Fitting a nanobody to a DUF4258 domain-containing protein

The chemical problem is to cover a mostly helical surface where aromatic and aliphatic side chains lie among charged ones, burying the oily groups without stranding the polar ones. The target is a bacterial DUF4258 domain-containing protein, and the binder is a nanobody, numbered sequentially along its chain. All structures and binding effects here are model predictions, and experiments might show otherwise.

Target sequence: MPILSLKSARSKIREILQGGHSTVFPTVHCKERMIERNVQMDDLLHLLFWGTVEHGQELDDKAQNIFRVTGGDIEGEPLIVVVQIVIEDNRLNCISVF

Starting nanobody, the first running best: QVQLQESGGGSVQAGGSLKLSCAASGRSFSDMAIGWFRQAPGQDREFVATIFGESLTLYADSVKGRFTISRDNAKNTGYLQMNSLKPEDTAVYYCAAVDPGNENLGIPGDYWGQGTQVTVSS

Co-folded model of the target and the binder:
Amino acid sequence: MPILSLKSARSKIREILQGGHSTVFPTVHCKERMIERNVQMDDLLHLLFWGTVEHGQELDDKAQNIFRVTGGDIEGEPLIVVVQIVIEDNRLNCISVF
Amino acid sequence: QVQLQESGGGSVQAGGSLKLSCAASGRSFSDMAIGWFRQAPGQDREFVATIFGESLTLYADSVKGRFTISRDNAKNTGYLQMNSLKPEDTAVYYCAAVDPGNENLGIPGDYWGQGTQVTVSS
Repeated sequence: MPILSLKSARSKIREILQGGHSTVFPTVHCKERMIERNVQMDDLLHLLFWGTVEHGQELDDKAQNIFRVTGGDIEGEPLIVVVQIVIEDNRLNCISVF
Repeated sequence: QVQLQESGGGSVQAGGSLKLSCAASGRSFSDMAIGWFRQAPGQDREFVATIFGESLTLYADSVKGRFTISRDNAKNTGYLQMNSLKPEDTAVYYCAAVDPGNENLGIPGDYWGQGTQVTVSS
């Protein structure tokens, strides 16, 4: 599995999002966090597409292509998603939101 | 390089309609996402709508049901149909495009137009 730079991660996220909702997979934990924060799927897609990509904060995130995407929801309120890019499956696993 | 030019802005009374166009030149933007943003005086630029992939669309809650984003790839042009306009829709509207292959980090949109004014009178 190739390890993505920040620039390549941003490009890959946007490329995968061309496939729409079917390419974005929130985990059970992420769904629970979305409910707590009143975050909808459309807010997540918006953030993933327009947000700023940063490195993940855990030691093994880099090897797993896990990144933080920061920015705002559709209404401009601050939002962060932790996302894993799964190149082989052309999909995004959303691990949590903050 | 892609250059974007908005058109179709103007003045209307509340309840009226306008259709904005975003014409691209330089290269085809058929593989790009297109977004519309707006900025009222003294406020931050805010998201309005985006279209990406074949037909996936997102809208700000304030415009859902009233605005429709679309594109015509043969004409290299994006559109924003604005119906049931309200005075709070008054703003400069900007078209943005994103090349999925561009690795530029940071700010929204890889290409931006100069903006078109929309004014809605009560």

1. Is it correct that the L56P, E103N variant outperforms the running best? No, predicted binding is on par, so neither mutation is kept. In CDR2, proline rests on target Gly20 as leucine does. In CDR3, Asn103 still meets target Lys7 but loses glutamate's hydrogen bond to target Ser8, which appears dispensable.

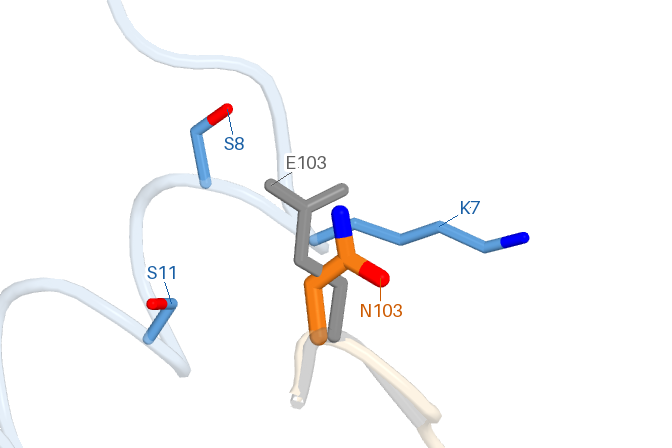
E103N near target Lys7, Ser8 and Ser11, with the old side chain gray, the new one orange and target residues blue. These views use one predicted model apiece and draw its polar contacts as dashes; the text counts only contacts that most of the models share.

2. Do F52L and L58D compromise binding? Yes, severely: the variant has no reliable predicted pose and is dropped. In the running best, CDR2's Phe52 covers target Leu17, and Leu58 lies against target Asp42, Leu45 and His46. Aspartate would put like charges together near Asp42, though shrinking Phe52 may also matter.

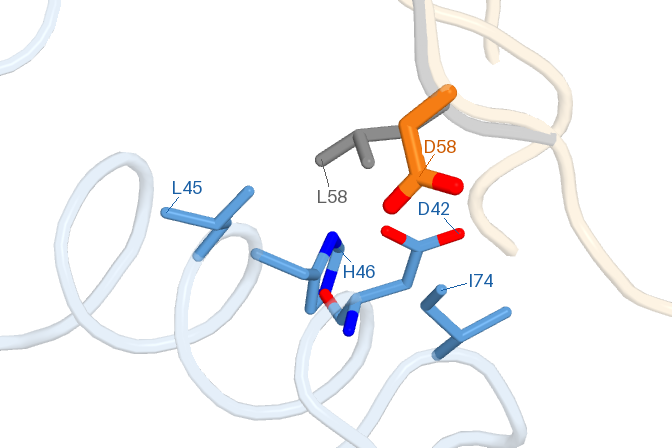
L58D laid onto the earlier pose, with target Asp42, Leu45, His46 and Ile74.

3. True or false: P100N with G101N would favor binding. True in the prediction, and this becomes the running best. In CDR3, Asn100 keeps a backbone hydrogen bond to target Ser11 but gives up proline's packing on target Arg14 and Gln18, while Asn101 finds no steady partner. Binder Thr50 gains contact with target Trp50, while binder Glu103 and Asn104 lose their hydrogen bonds to the target. The loop may settle differently, but the contacts don't clearly explain the gain.

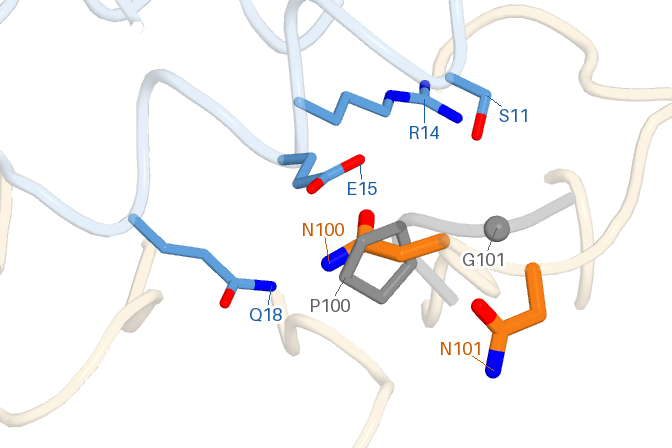
P100N and G101N with target Ser11, Arg14, Glu15 and Gln18.

4. Does L58I with G106R help, hurt or do neither? It hurts predicted binding and is discarded. Ile58 trades target His46 for Ile74, and binder Thr50 leaves target Trp50. CDR3's Arg106, replacing a glycine with no steady contact, grazes target Lys7, possibly an unfavorable meeting of positive charges.

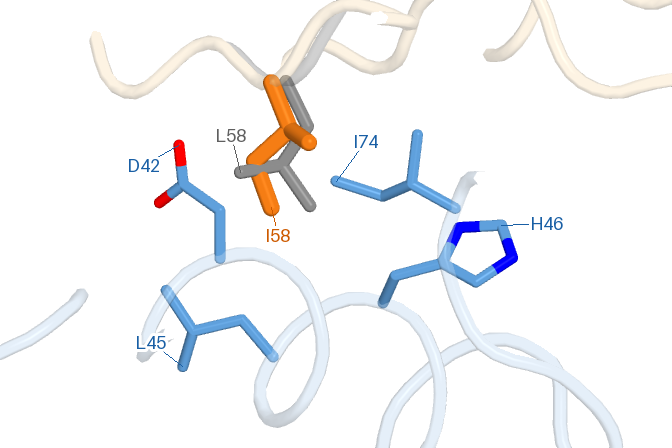
L58I with target Asp42, Leu45, His46 and Ile74.

5. Is the G53L, V98H variant a stronger or weaker binder? Weaker, as modelled, so it is dropped. CDR2's Leu53 adds packing and a backbone hydrogen bond at target Gln18. CDR3's His98 retains valine's contacts with target Arg14, Phe49 and Trp50 and adds hydrogen bonds to target Arg10 and Arg14. These gains don't explain the decline, though burying a polar ring may be costly.

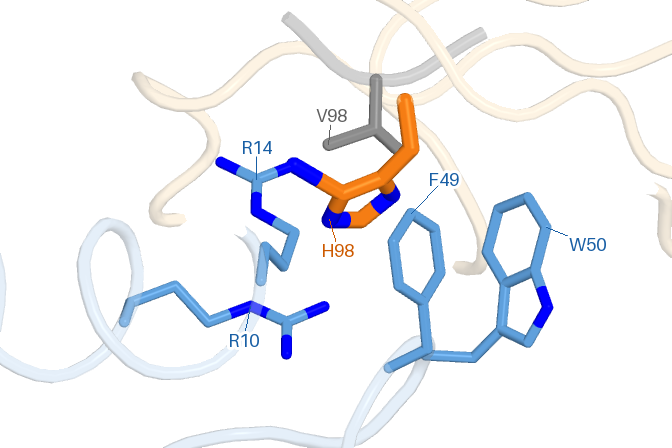
V98H with target Arg10, Arg14, Phe49 and Trp50.

6. Does the L58I, I107V variant outperform the running best? No, it is computed to be level and is not kept. Ile58 again swaps target His46 for Ile74, and CDR3's Val107 only brushes target Lys7. Isoleucine thus seems tolerable, which casts suspicion on G106R in variant 4.

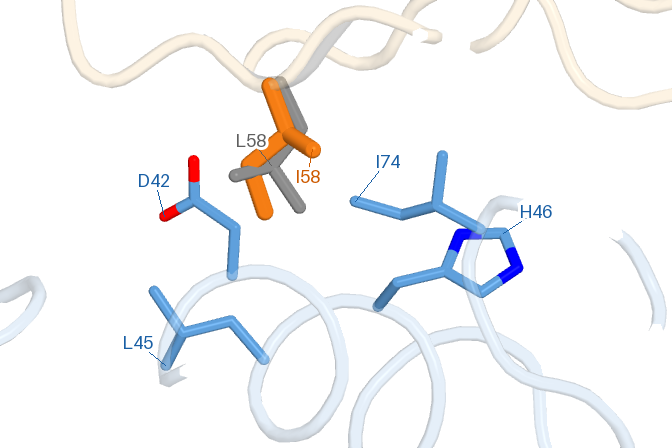
L58I beside target Asp42, Leu45, His46 and Ile74.

7. Do E103R and N104V compromise binding? Yes, the prediction worsens, and both are rejected. These CDR3 positions lose their faint contact with target Lys7, and binder Thr50 slips off target Trp50. Replacing an acid with a base near that lysine may be unfavorable.

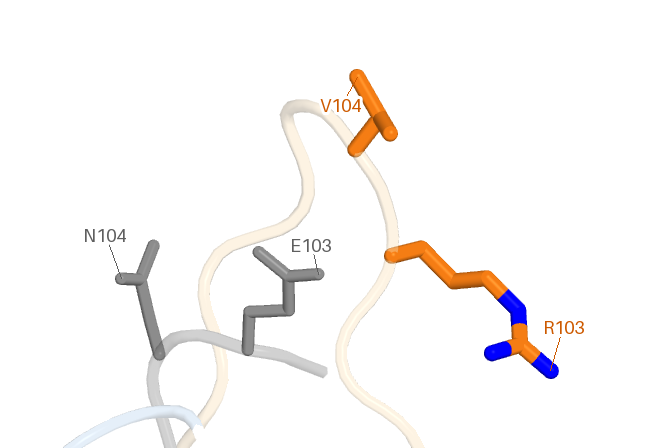
E103R and N104V, with the old binder laid onto the new pose and no target residue close enough to draw.

8. True or false: G35E with L58I would favor binding. False; predicted binding falls sharply, no convincing pose emerges, and the running best stands. Since L58I is tolerated in variant 6, the likelier cause is CDR1's Gly35, which sits just within reach of target Trp50 and may have no room for glutamate.

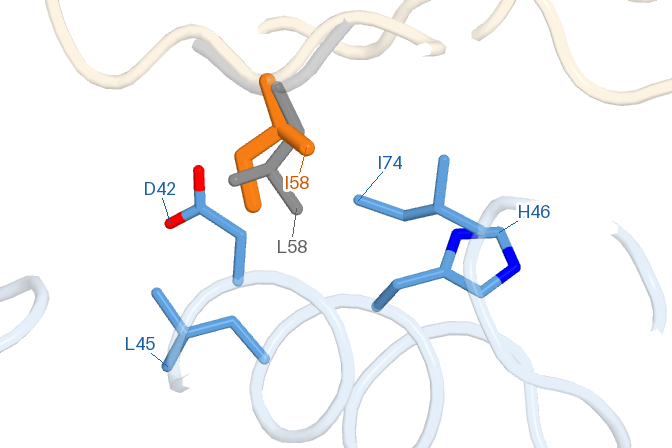
L58I laid onto the earlier pose, with target Asp42, Leu45, His46 and Ile74.

9. How does L56N with A96P rate? It greatly helps predicted binding and becomes the running best. Asn56 keeps leucine's contact with target Gly20, and its amide adds a hydrogen bond to the backbone of target Gln18. CDR3's Pro96 meets target Trp50 as alanine does. Binder Gly53 also bonds to Gln18 and binder Phe52 reaches target Leu45, although binder Asp110 loses its salt bridge to target Arg14. Better CDR2 anchoring is a plausible explanation.

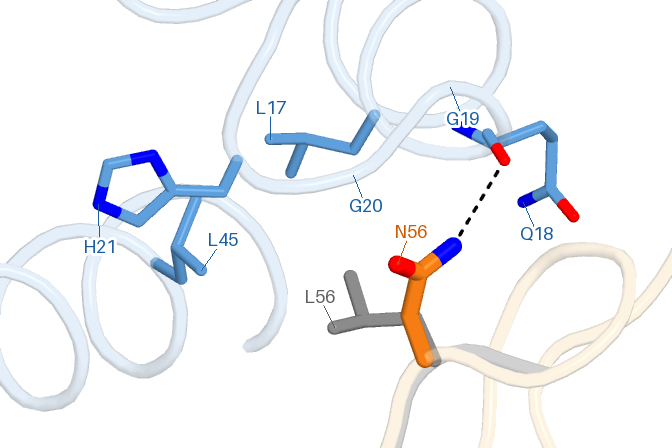
L56N with target Leu17, Gln18, Gly19, Gly20, His21 and Leu45.

10. Is the G53A, N100P variant stronger or weaker? It is predicted to be weaker and is set aside. Ala53 touches target Gln18 but loses glycine's backbone hydrogen bond. Pro100, replacing an asparagine now without a steady partner, skims target Lys7 and Ser11. The lost bond or a stiffer CDR3 could be responsible.

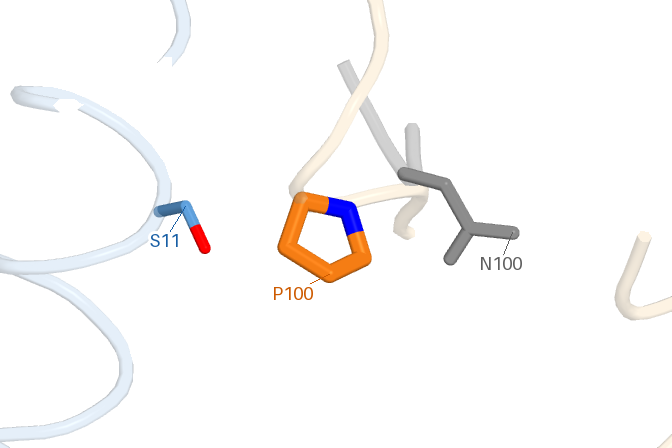
N100P near target Ser11, with the old binder laid onto the new pose.

11. Is it correct that G35N with L58F outperforms the running best? No, it fares far worse in the prediction, lacks a dependable pose, and is dropped. Asparagine may crowd the space beside target Trp50, while phenylalanine may be too bulky for leucine's place against target Asp42, Leu45 and His46.

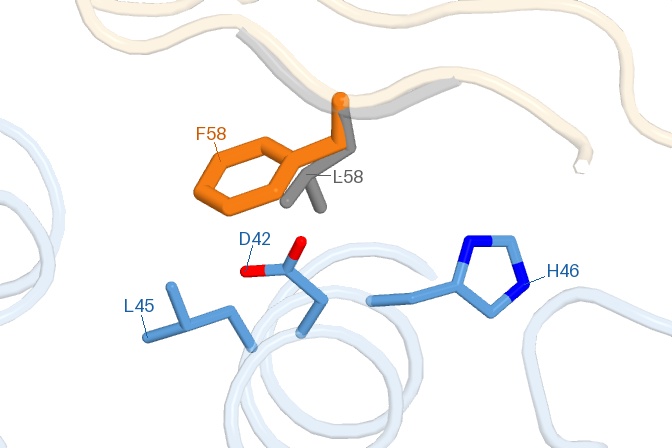
L58F laid onto the earlier pose, with target Asp42, Leu45 and His46.

12. Do D31N and L105D compromise binding? No, modelled binding matches the running best, which stays. CDR1's Asn31 comes just within reach of target Gln18. In CDR3, leucine's packing on target Arg10 gives way to glancing aspartate contacts with target Lys7 and Arg10, so that packing seems expendable.

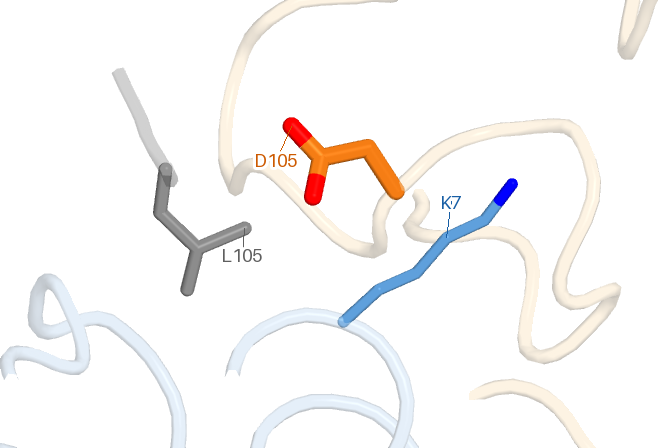
L105D near target Lys7, with the old binder laid onto the new pose.

13. True or false: P96A with V98T would favor binding. False; the pair is expected to weaken it and is rejected. Ala96 stays on target Trp50, and Thr98 touches both that ring and valine's partner, target Arg14. Binder Asp110 regains its salt bridge, but binder Phe52 loses target Leu45. Threonine's hydroxyl may suit this aromatic neighborhood poorly.

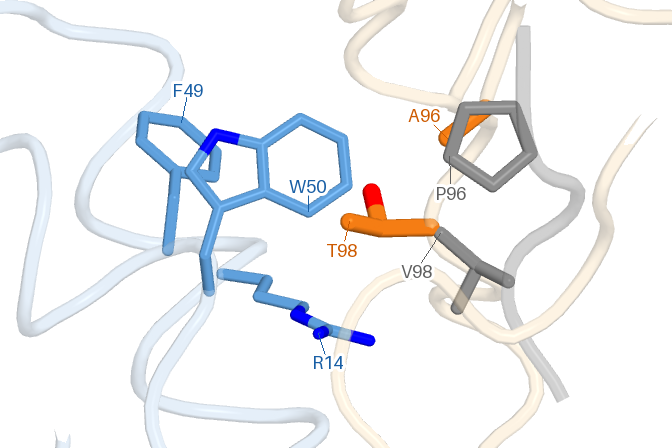
V98T and P96A with target Arg14, Phe49 and Trp50.

14. Does G53E with Y59W help, hurt or do neither? It badly hurts predicted binding and is discarded. Glu53 loses glycine's backbone hydrogen bond to target Gln18, while CDR2's Trp59, like tyrosine, scarcely reaches target Ile74. An unpaired charge or the larger ring could be the cause.

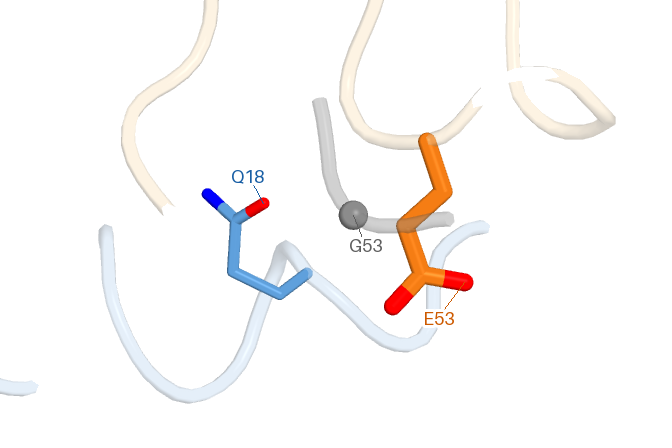
G53E beside target Gln18.

15. Is the N102I, I107E variant stronger or weaker? Neither, by prediction, so the running best remains. In CDR3, Ile102 exchanges asparagine's packing on target Arg10 and Ser11 for a backbone hydrogen bond to target Arg14, perhaps an even trade. Position 107 has no steady partner either way.

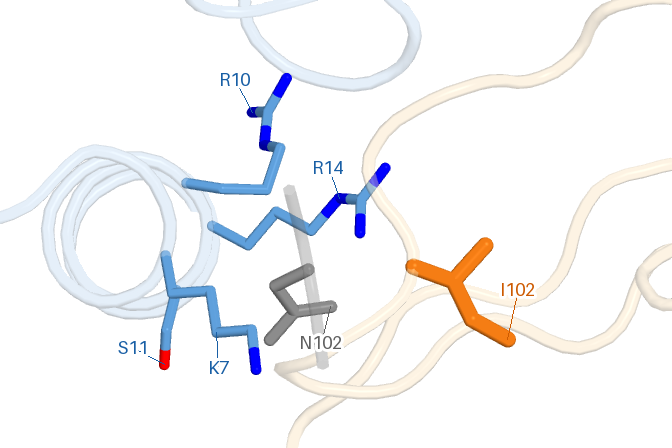
N102I with target Lys7, Arg10, Ser11 and Arg14.

16. Does the A33G, G53Q variant outperform the running best? No, computed binding is about equal, and it is not kept. Removing the methyl of CDR1's Ala33 loosens contact with target Phe49. Gln53 replaces glycine's bond to target Gln18 with one to that residue's backbone and packs against it, so position 53 can evidently hold a side chain.

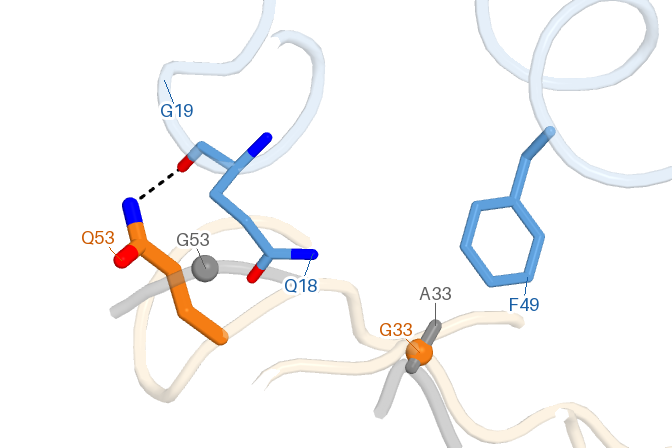
G53Q and A33G with target Gln18, Gly19 and Phe49.

17. Do P96A and D110E compromise binding? No, they improve the prediction and give a new running best. Ala96 keeps contact with target Trp50, and CDR3's Glu110, one carbon longer than the unengaged aspartate, forms a salt bridge with target Arg14. Binder Glu103 leaves target Lys7. Extra reach may help, though variant 13 restores a bridge without an overall gain. Success without Pro96 also points toward L56N in variant 9 and V98T in variant 13 as the influential mutations.

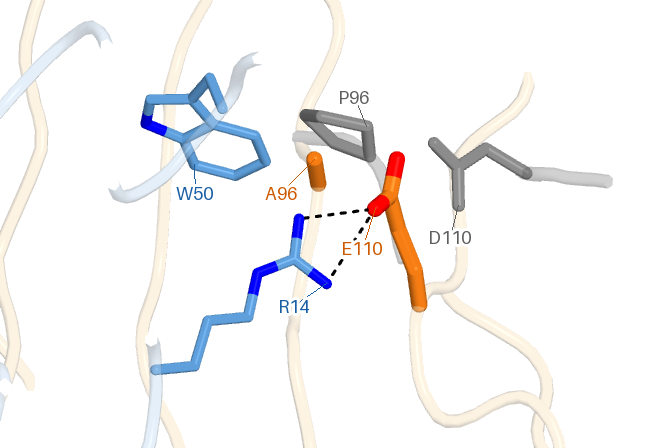
P96A and D110E with target Arg14 and Trp50.

The overall best is variant 17, which carries L56N, P100N, G101N and D110E and is predicted to bind far better than the start.

Final sequence: QVQLQESGGGSVQAGGSLKLSCAASGRSFSDMAIGWFRQAPGQDREFVATIFGESNTLYADSVKGRFTISRDNAKNTGYLQMNSLKPEDTAVYYCAAVDNNNENLGIPGEYWGQGTQVTVSS

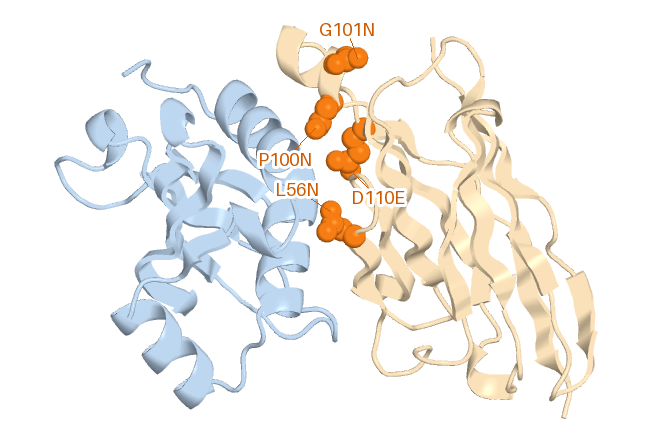
The final complex, with the target pale blue, the binder pale orange and side chains that differ from the start as orange spheres.

What does this target want from a binder? The predictions favor a largely nonpolar cover for target Phe49 and Trp50, supplied by binder Ala33, Phe37, Phe52, Ala96 and Val98, with binder Thr50 hydrogen bonding to the tryptophan. Binder Phe52 also covers target Leu17, binder Phe47 meets target His46 and Ile74, and an aliphatic residue, leucine or isoleucine, suits binder position 58 against target Leu45.

Around that core, the predictions favor well-placed polar partners: binder Gly53 and Asn56 for target Gln18, and binder Asn100 and Glu110 for target Arg14. Contacts from binder positions 102 to 107 seem more negotiable. Although the mutations come in pairs, the modelled outcomes caution against enlarging binder Gly35, putting an acid at 53 or 58 or an aromatic ring at 58, making 98 polar, and bringing positive charge toward target Lys7.